Engineer: The target is a STAS domain-containing protein, with this sequence: MAAIALPENLDLKAAAPLKAALVERRGAAIEIEADKVRRLGGLCLQVLLAGRKAWEQDGQVFSIKGPSEAFVETIRLFGAEGALLSAEFQGAES

The starting nanobody is: DVQLVESGGGLVQAGGSLRLSCAASGFTIDSYSMYWGRQAPGKGREWVSGIYEGSGLTAYASSVKGRFTISRDNAKNTLYLQMNNLKPEDTALYYCAKREGADGPFDYWGQGTQVTVSS

A model of the two together, with the target as the first chain:
């Protein structure tokens, strides 16, 4: 299991590094620390949503930890709160 | 010419701290993803921590999360690994590495600096 610490500014230029971090860690449970995020751009949100789907397909935990107020406000604006923050539902089937 | 020179290793008691440095030349560390890895005697290489190009994104192996912190100083072109609460199982040769892009091959690594944690 690995942990990714998100920076304060997840703007357009952060999307490629974020995707790289996720791709490199795929195959095991992951924790994403979002407590310091002050800006979450739409492209980075798309990367996170794609990552969550990929981990779900793998049957692995994808966890957002400690999301900042700015993070939550952005995902609510784009209607993504259920997809990212209810991910505590790992392994609930069986 | 790409060169990575690690330093800061040594002998430390369990519970102690060390700060490793990786001085880079021939490229700008902010332009590439940089990693720390380690190799214990008789073991394969283990990825420890990474810091990603042009960003503040960092990642850690679960075995070191909360104890180790990766950082860089772009003015000095130097990568750091702050290691706290060291354990005997952290004993290894520590090396930094450079990768060209997210999916690029592992390009270069240094010769390493030895960290030995005594019980």

Analyst: All structures and binding changes here are computed predictions, not experimental observations.

Engineer: Numbering sequentially along each chain, the first round puts p.Tyr52Ile and p.Leu57Ile into the binder's CDR2 loop. What happens?

Analyst: Predicted affinity decreases, so the starting design remains the current lead. Binder Tyr52 lies against Pro17, Ala20, Ala21 and Glu24 of a target helix and hydrogen-bonds to Glu24, while binder Leu57 meets target Ile4, Pro7 and Leu18. The variant has no reliable pose. Losing the tyrosine's ring and hydroxyl is a plausible cause, but the round cannot separate the substitutions.

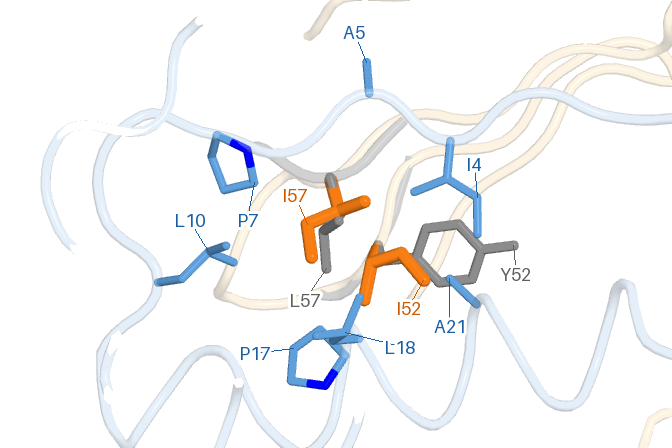
The p.Tyr52Ile and p.Leu57Ile variant is overlaid on the earlier pose, with old side chains gray, new ones orange and target residues, including Ile4, Pro7, Pro17 and Leu18, blue. Each close-up shows one of several predicted models, with close polar atoms joined by dashes; the discussion ignores those that don't recur across predictions.

Engineer: What about p.Gly56Thr in CDR2 with p.Ala102Leu in CDR3?

Analyst: The pair is predicted to be harmless, but brings no gain and is not kept. Binder Gly56 grazes target Ala5 and Pro7, and threonine grazes only Pro7. Binder Leu102 keeps alanine's contact with target Ala20 and reaches Val23, so there seems to be room here but little reward for filling it.

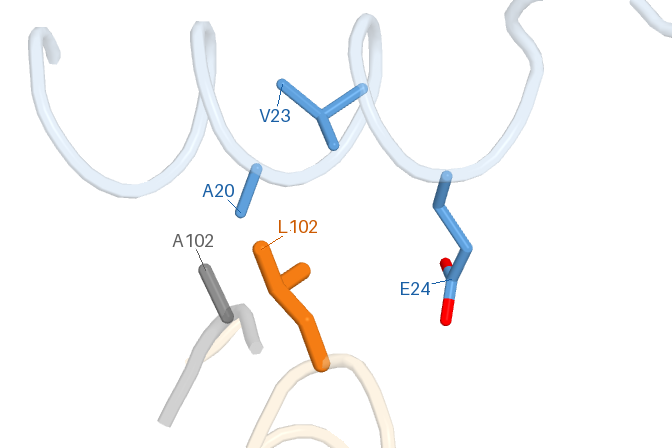
The p.Ala102Leu substitution is shown beside target Ala20, Val23 and Glu24.

Engineer: How does p.Ala59Leu in CDR2 fare?

Analyst: It ranks lower than the current lead. The methyl group of binder Ala59 rests on target Ile4, in a strand, and the leucine variant cannot be placed with confidence. The neighbouring binder residues pair backbone to backbone with that strand, which probably leaves little space for a larger side chain.

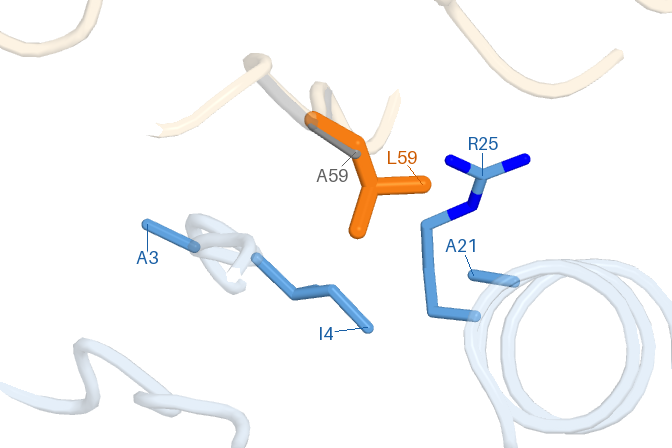
The p.Ala59Leu variant is laid onto the earlier pose near target Ala3, Ile4, Ala21 and Arg25.

Engineer: And p.Tyr52Thr alone?

Analyst: It is predicted to be harmful, so tyrosine stays. No dependable pose emerges, but threonine is probably too short to cover the target helix from Pro17 to Glu24, or to put its hydroxyl where tyrosine's sits. This time the loss belongs to binder position 52 alone.

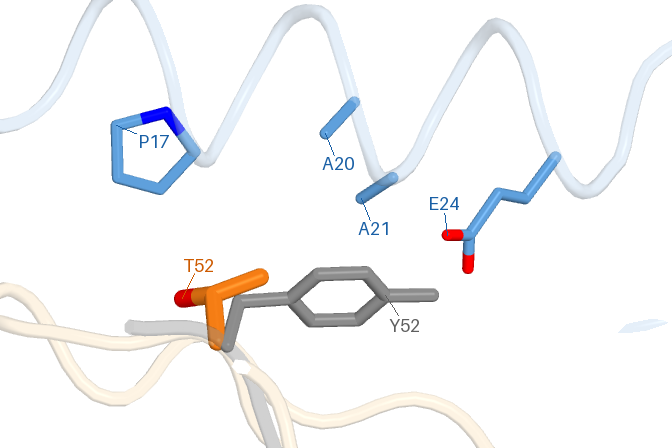
The p.Tyr52Thr variant is overlaid on the earlier pose beside target Pro17, Ala20, Ala21 and Glu24.

Engineer: Next door in CDR2, what does p.Glu53Phe do?

Analyst: Predicted affinity increases, and this variant becomes the current lead. Binder Glu53 only brushes target Pro17, whereas phenylalanine settles against Ala16 and Pro17. That nonpolar patch offers a carboxylate no partner and likely suits an aromatic ring better.

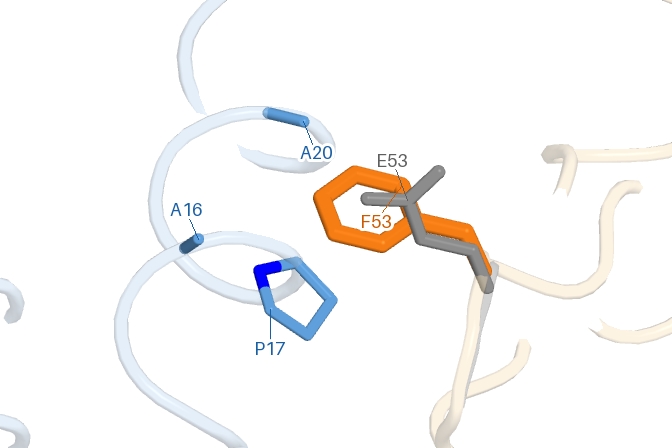
The p.Glu53Phe substitution is shown with target Ala16, Pro17 and Ala20.

Engineer: What comes of p.Tyr35Asp in CDR1 with p.Arg99Gly in CDR3?

Analyst: Predicted affinity decreases sharply, and both are dropped. In the current lead, target Glu24 takes a hydrogen bond from binder Tyr35 and forms a salt bridge with binder Arg99. The variant's pose is uncertain, but glycine removes the positive partner and aspartate could bring a repelling charge near that glutamate. Either or both could be responsible.

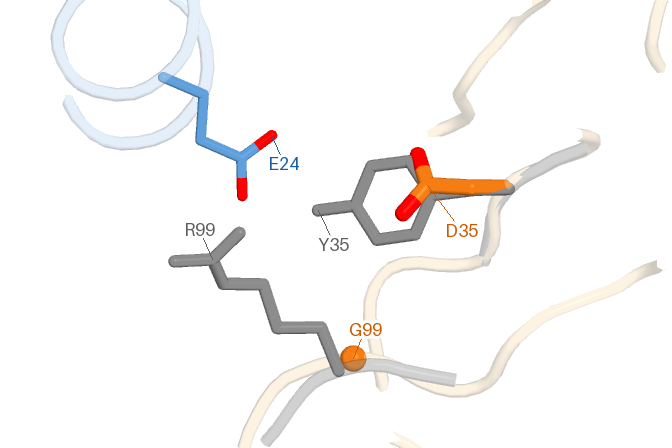
The p.Tyr35Asp and p.Arg99Gly variant is laid onto the earlier pose at target Glu24.

Engineer: And p.Tyr35Arg with p.Tyr52Glu?

Analyst: That variant ranks far lower and is set aside. Both binder tyrosines touch target Glu24 and hydrogen-bond to it, and their replacements yield no trustworthy pose. Arginine could in principle pair with that target residue, but a glutamate at binder position 52 would probably repel it and cover the nearby alanines poorly.

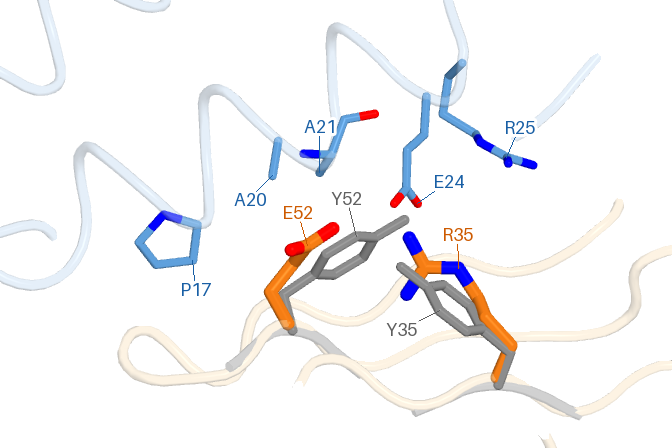
The p.Tyr35Arg and p.Tyr52Glu variant is overlaid on the earlier pose near target Ala20, Ala21, Glu24 and Arg25.

Engineer: Suppose p.Tyr35Arg comes with p.Tyr52Met instead?

Analyst: This too is predicted to be very harmful, leaving the current lead unchanged. The same tyrosine hydrogen bonds to target Glu24 are removed, and the new contacts are unclear. Methionine is uncharged, so repulsion from binder position 52 cannot explain both rounds. The missing tyrosines or a poorly accommodated arginine could.

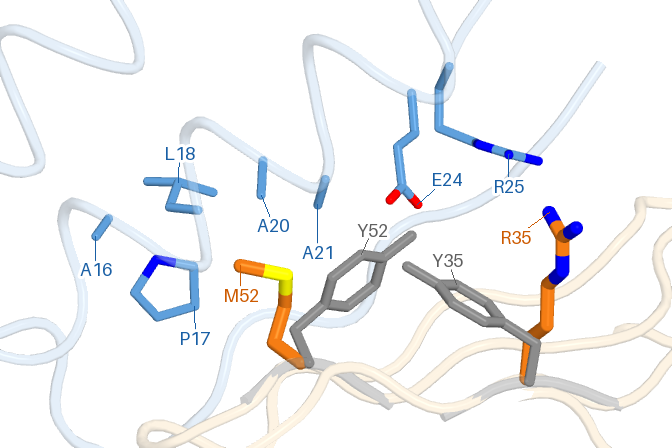
The p.Tyr35Arg and p.Tyr52Met variant is laid onto the earlier pose near target Pro17, Ala20, Ala21 and Glu24.

Engineer: How does p.Phe53Met compare?

Analyst: It ranks lower, so phenylalanine stays. Methionine only skims target Ala16 and Pro17, where the ring sits closely, and binder Tyr52 regaining contact with Pro17 does not compensate. A broad, rigid side chain may matter here beyond simple hydrophobicity.

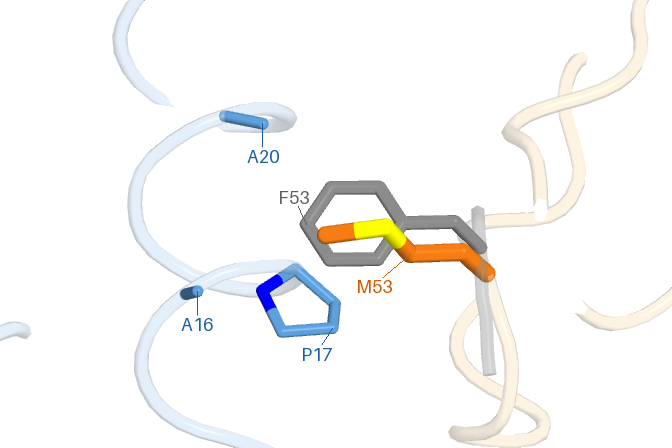
The p.Phe53Met substitution is shown beside target Ala16, Pro17 and Ala20.

Engineer: What about p.Leu57Met?

Analyst: Predicted affinity decreases greatly, and the substitution is discarded. Binder Leu57 sits among target Ile4, Pro7 and Leu18, between strand and helix. With no convincing pose for methionine, contacts cannot explain the size of the loss, though an unbranched, flexible chain may fit this hollow poorly.

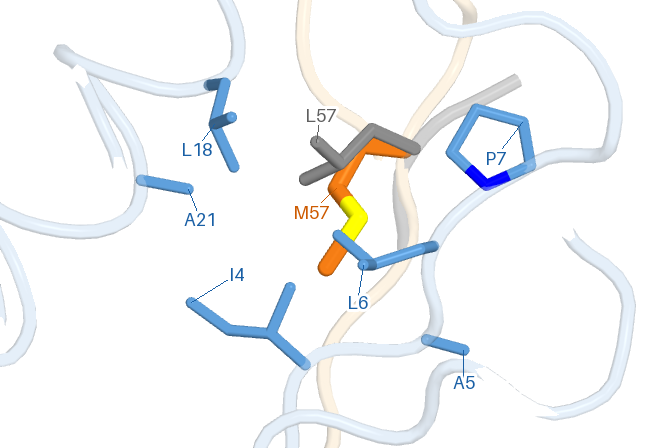
The p.Leu57Met variant is overlaid on the earlier pose near target Ile4, Pro7, Leu18 and Ala21.

Engineer: The next round combines p.Leu57Ile and p.Arg99Lys. What is the result?

Analyst: It ranks far higher, and both substitutions enter the current lead. Binder Ile57 keeps target Pro7 and Leu18, gives up Ile4 and adds Leu10 and Pro17. Binder Lys99 preserves the salt bridge to target Glu24. Elsewhere, binder Tyr52 regains target Pro17, although binder Lys65 comes close to the like-charged target Lys65.

Isoleucine's branching may suit the hollow better, but neither substitution can take the credit alone. The result does suggest that replacing binder Tyr52 is the trouble in the first round.

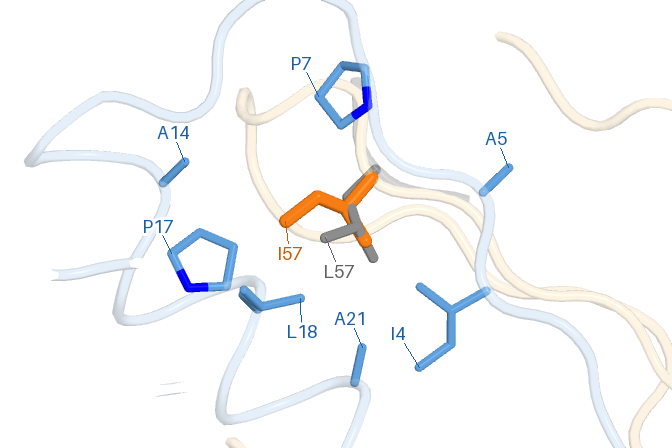
The p.Leu57Ile substitution is shown among target Ile4, Pro7, Pro17 and Leu18.

Engineer: What do p.Gly101Arg and p.Ala102Pro do in CDR3?

Analyst: Predicted affinity is about the same, and neither is carried forward. Binder position 101 has no lasting target contact as glycine or arginine. At binder position 102, proline trades alanine's contact with target Ala20 for glancing ones with Ala20 and Glu24. This part of the loop appears to contribute little.

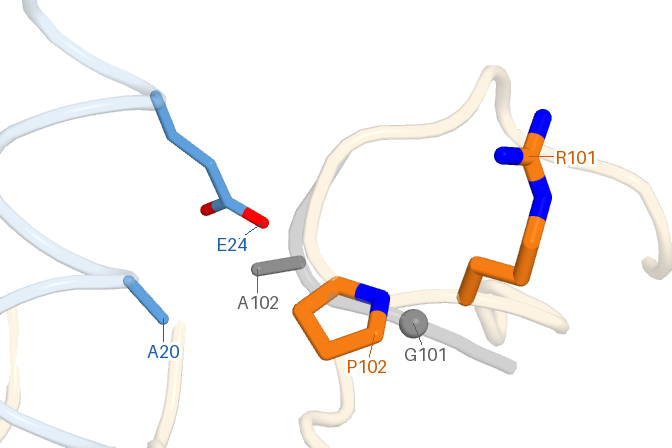
The p.Gly101Arg and p.Ala102Pro substitutions are shown with target Ala20 and Glu24.

Engineer: And p.Tyr52Phe with p.Asp103Tyr, the latter in CDR3?

Analyst: Together they are predicted to be very harmful, so the current lead stands. Phenylalanine keeps the ring of binder Tyr52 but lacks the hydroxyl that bonds to target Glu24, while binder Asp103 only brushes target Val23 beforehand. The variant has no reliable pose. The lost hydrogen bond is a reasonable suspect, but so is the added bulk in CDR3.

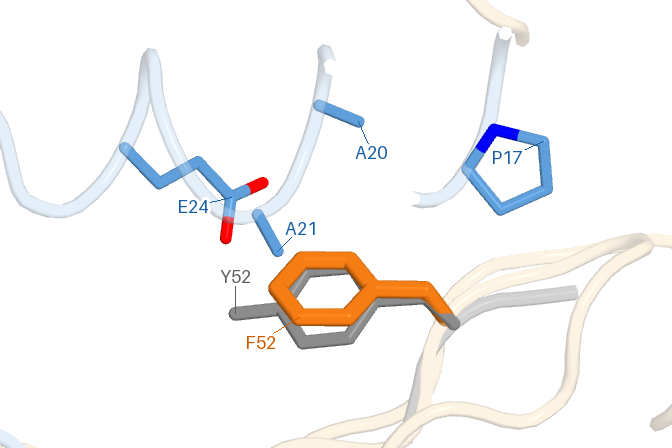
The p.Tyr52Phe substitution is laid onto the earlier pose beside target Pro17, Ala20, Ala21 and Glu24.

Engineer: How does p.Gly56Val rank?

Analyst: Roughly level with the current lead, which keeps its glycine. Valine rests on target Pro7, which glycine hardly reaches. As with threonine earlier, a side chain fits at this binder position without an evident benefit.

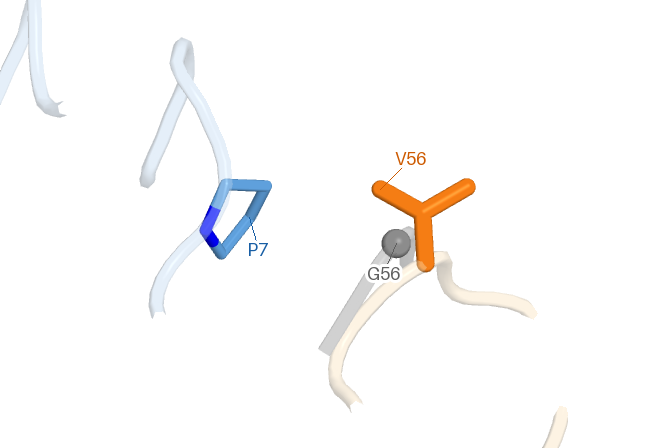
The p.Gly56Val substitution is shown next to target Pro7.

Engineer: What about p.Ser33Asn in CDR1?

Analyst: Predicted affinity decreases, so serine stays. Binder Ser33 makes no consistent target contact, and asparagine just reaches target Ala20 and Glu24. Such light contacts do not explain the loss, though crowding around that glutamate is possible.

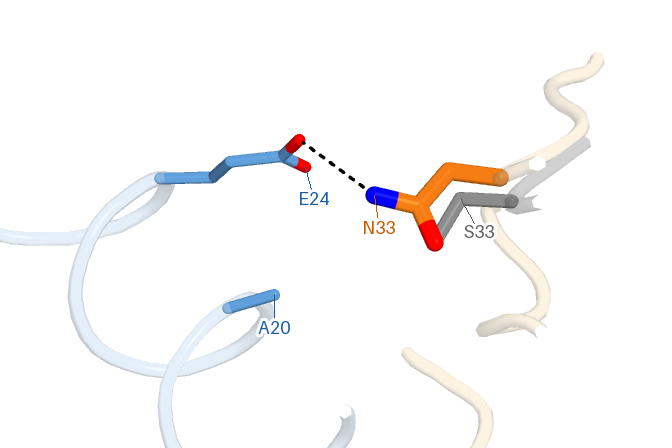
The p.Ser33Asn substitution is shown near target Ala20 and Glu24.

Engineer: What follows from p.Tyr52Arg with p.Ala102Ser?

Analyst: The variant ranks far lower and is dropped. Beforehand, binder Tyr52 spans the target helix and binder Ala102 touches target Ala20; afterwards, no pose is dependable. Since binder position 102 tolerates leucine and proline in other pairs, the tyrosine's loss is the likelier cause, even with a replacement whose charge complements target Glu24.

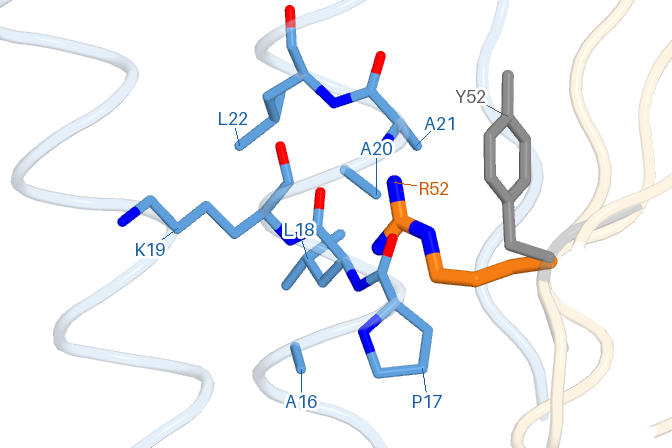
The p.Tyr52Arg substitution is overlaid on the earlier pose near target Ala16, Pro17, Ala20 and Ala21.

Engineer: How about p.Thr58Tyr in CDR2 with p.Lys99His?

Analyst: The pair is predicted to be helpful and joins the current lead. Binder Tyr58 keeps the backbone hydrogen bond to target Ala5 and now also lies against that residue. Binder His99 replaces the salt bridge to target Glu24 with a hydrogen bond and close packing.

The surroundings shift too. Binder Trp47 gains contact with target Glu24, and binder Tyr60 leans on target Ala3 and hydrogen-bonds to target Glu33. Meanwhile, binder Tyr35 lets go of target Glu24, and binder Lys65 of target Ala3. The gain could come from either substitution or from their combined rearrangement.

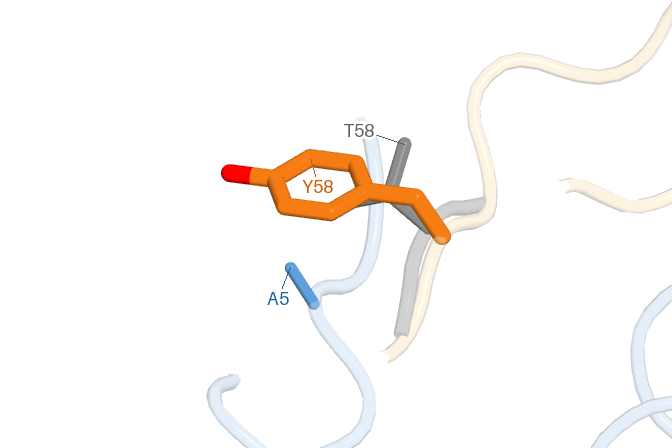
The p.Thr58Tyr substitution is shown beside target Ala5.

Engineer: And p.Phe53Lys with p.Tyr58Thr?

Analyst: Predicted affinity decreases steeply, and neither is kept. The binder loses the rings that rest on target Pro17 and Ala5, and the variant cannot be placed reliably. Earlier leads carry threonine at binder position 58, so a charged lysine facing the nonpolar patch is the stronger suspect, although the round does not isolate it.

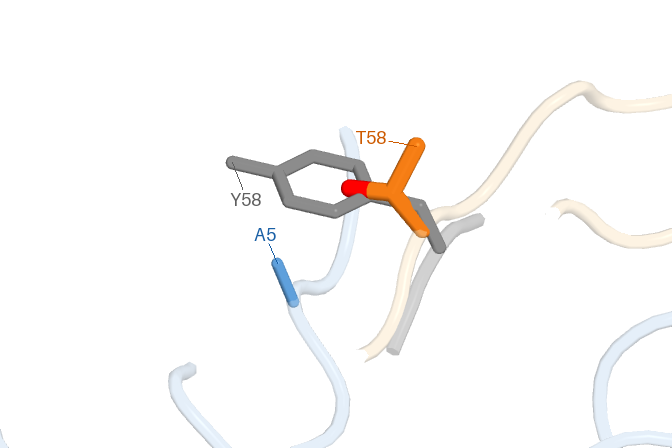
The p.Tyr58Thr substitution is laid onto the earlier pose beside target Ala5.

Engineer: Which design ranks highest overall?

Analyst: The one carrying p.Glu53Phe, p.Leu57Ile, p.Thr58Tyr and p.Arg99His relative to the start. Its predicted affinity is far higher than the starting design's, and its interface is modelled with confidence. Its sequence is: DVQLVESGGGLVQAGGSLRLSCAASGFTIDSYSMYWGRQAPGKGREWVSGIYFGSGIYAYASSVKGRFTISRDNAKNTLYLQMNNLKPEDTALYYCAKHEGADGPFDYWGQGTQVTVSS

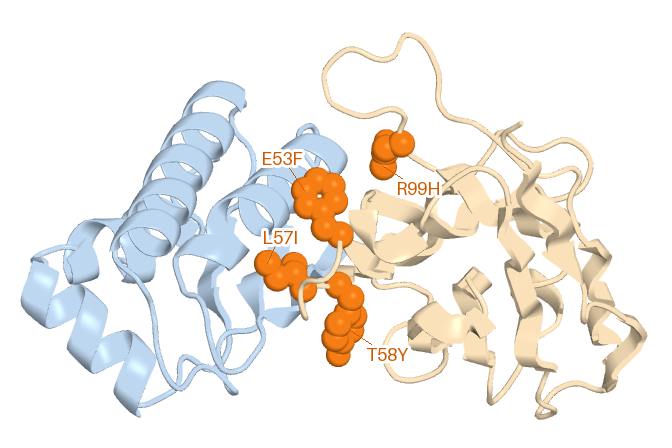
The whole final complex is shown with the target pale blue, the binder pale orange and side chains that differ from the start as orange spheres.

Engineer: So what does this target want from a binder?

Analyst: The predictions favor a binder that covers the nonpolar face of the target helix and gives its Glu24 polar partners. Binder Tyr52 does both, and every variant replacing it ranks lower. Binder position 53 favors phenylalanine over glutamate or methionine against target Pro17, and position 57 favors a branched hydrophobic side chain near target Pro7 and Leu18, with isoleucine in the best designs. Binder position 99 suits a hydrogen-bond donor to target Glu24, apparently without needing a salt bridge.

Along the target's N-terminal stretch, the favored design uses binder Tyr58, Tyr60 and Ser62 to pair backbones with target Ala5, Ala3 and Met1. A small binder Ala59 fits against target Ile4, while the binder's framework Trp47 bridges target Ala2, Glu24 and Arg25.

The predictions argue against enlarging binder positions 33 and 59, methionine at 57, and probably charge at 35, 52 or 53, though that evidence comes mostly from paired substitutions. The larger side chains tried at binder positions 56, 101 and 102 are tolerated but bring no predicted gain.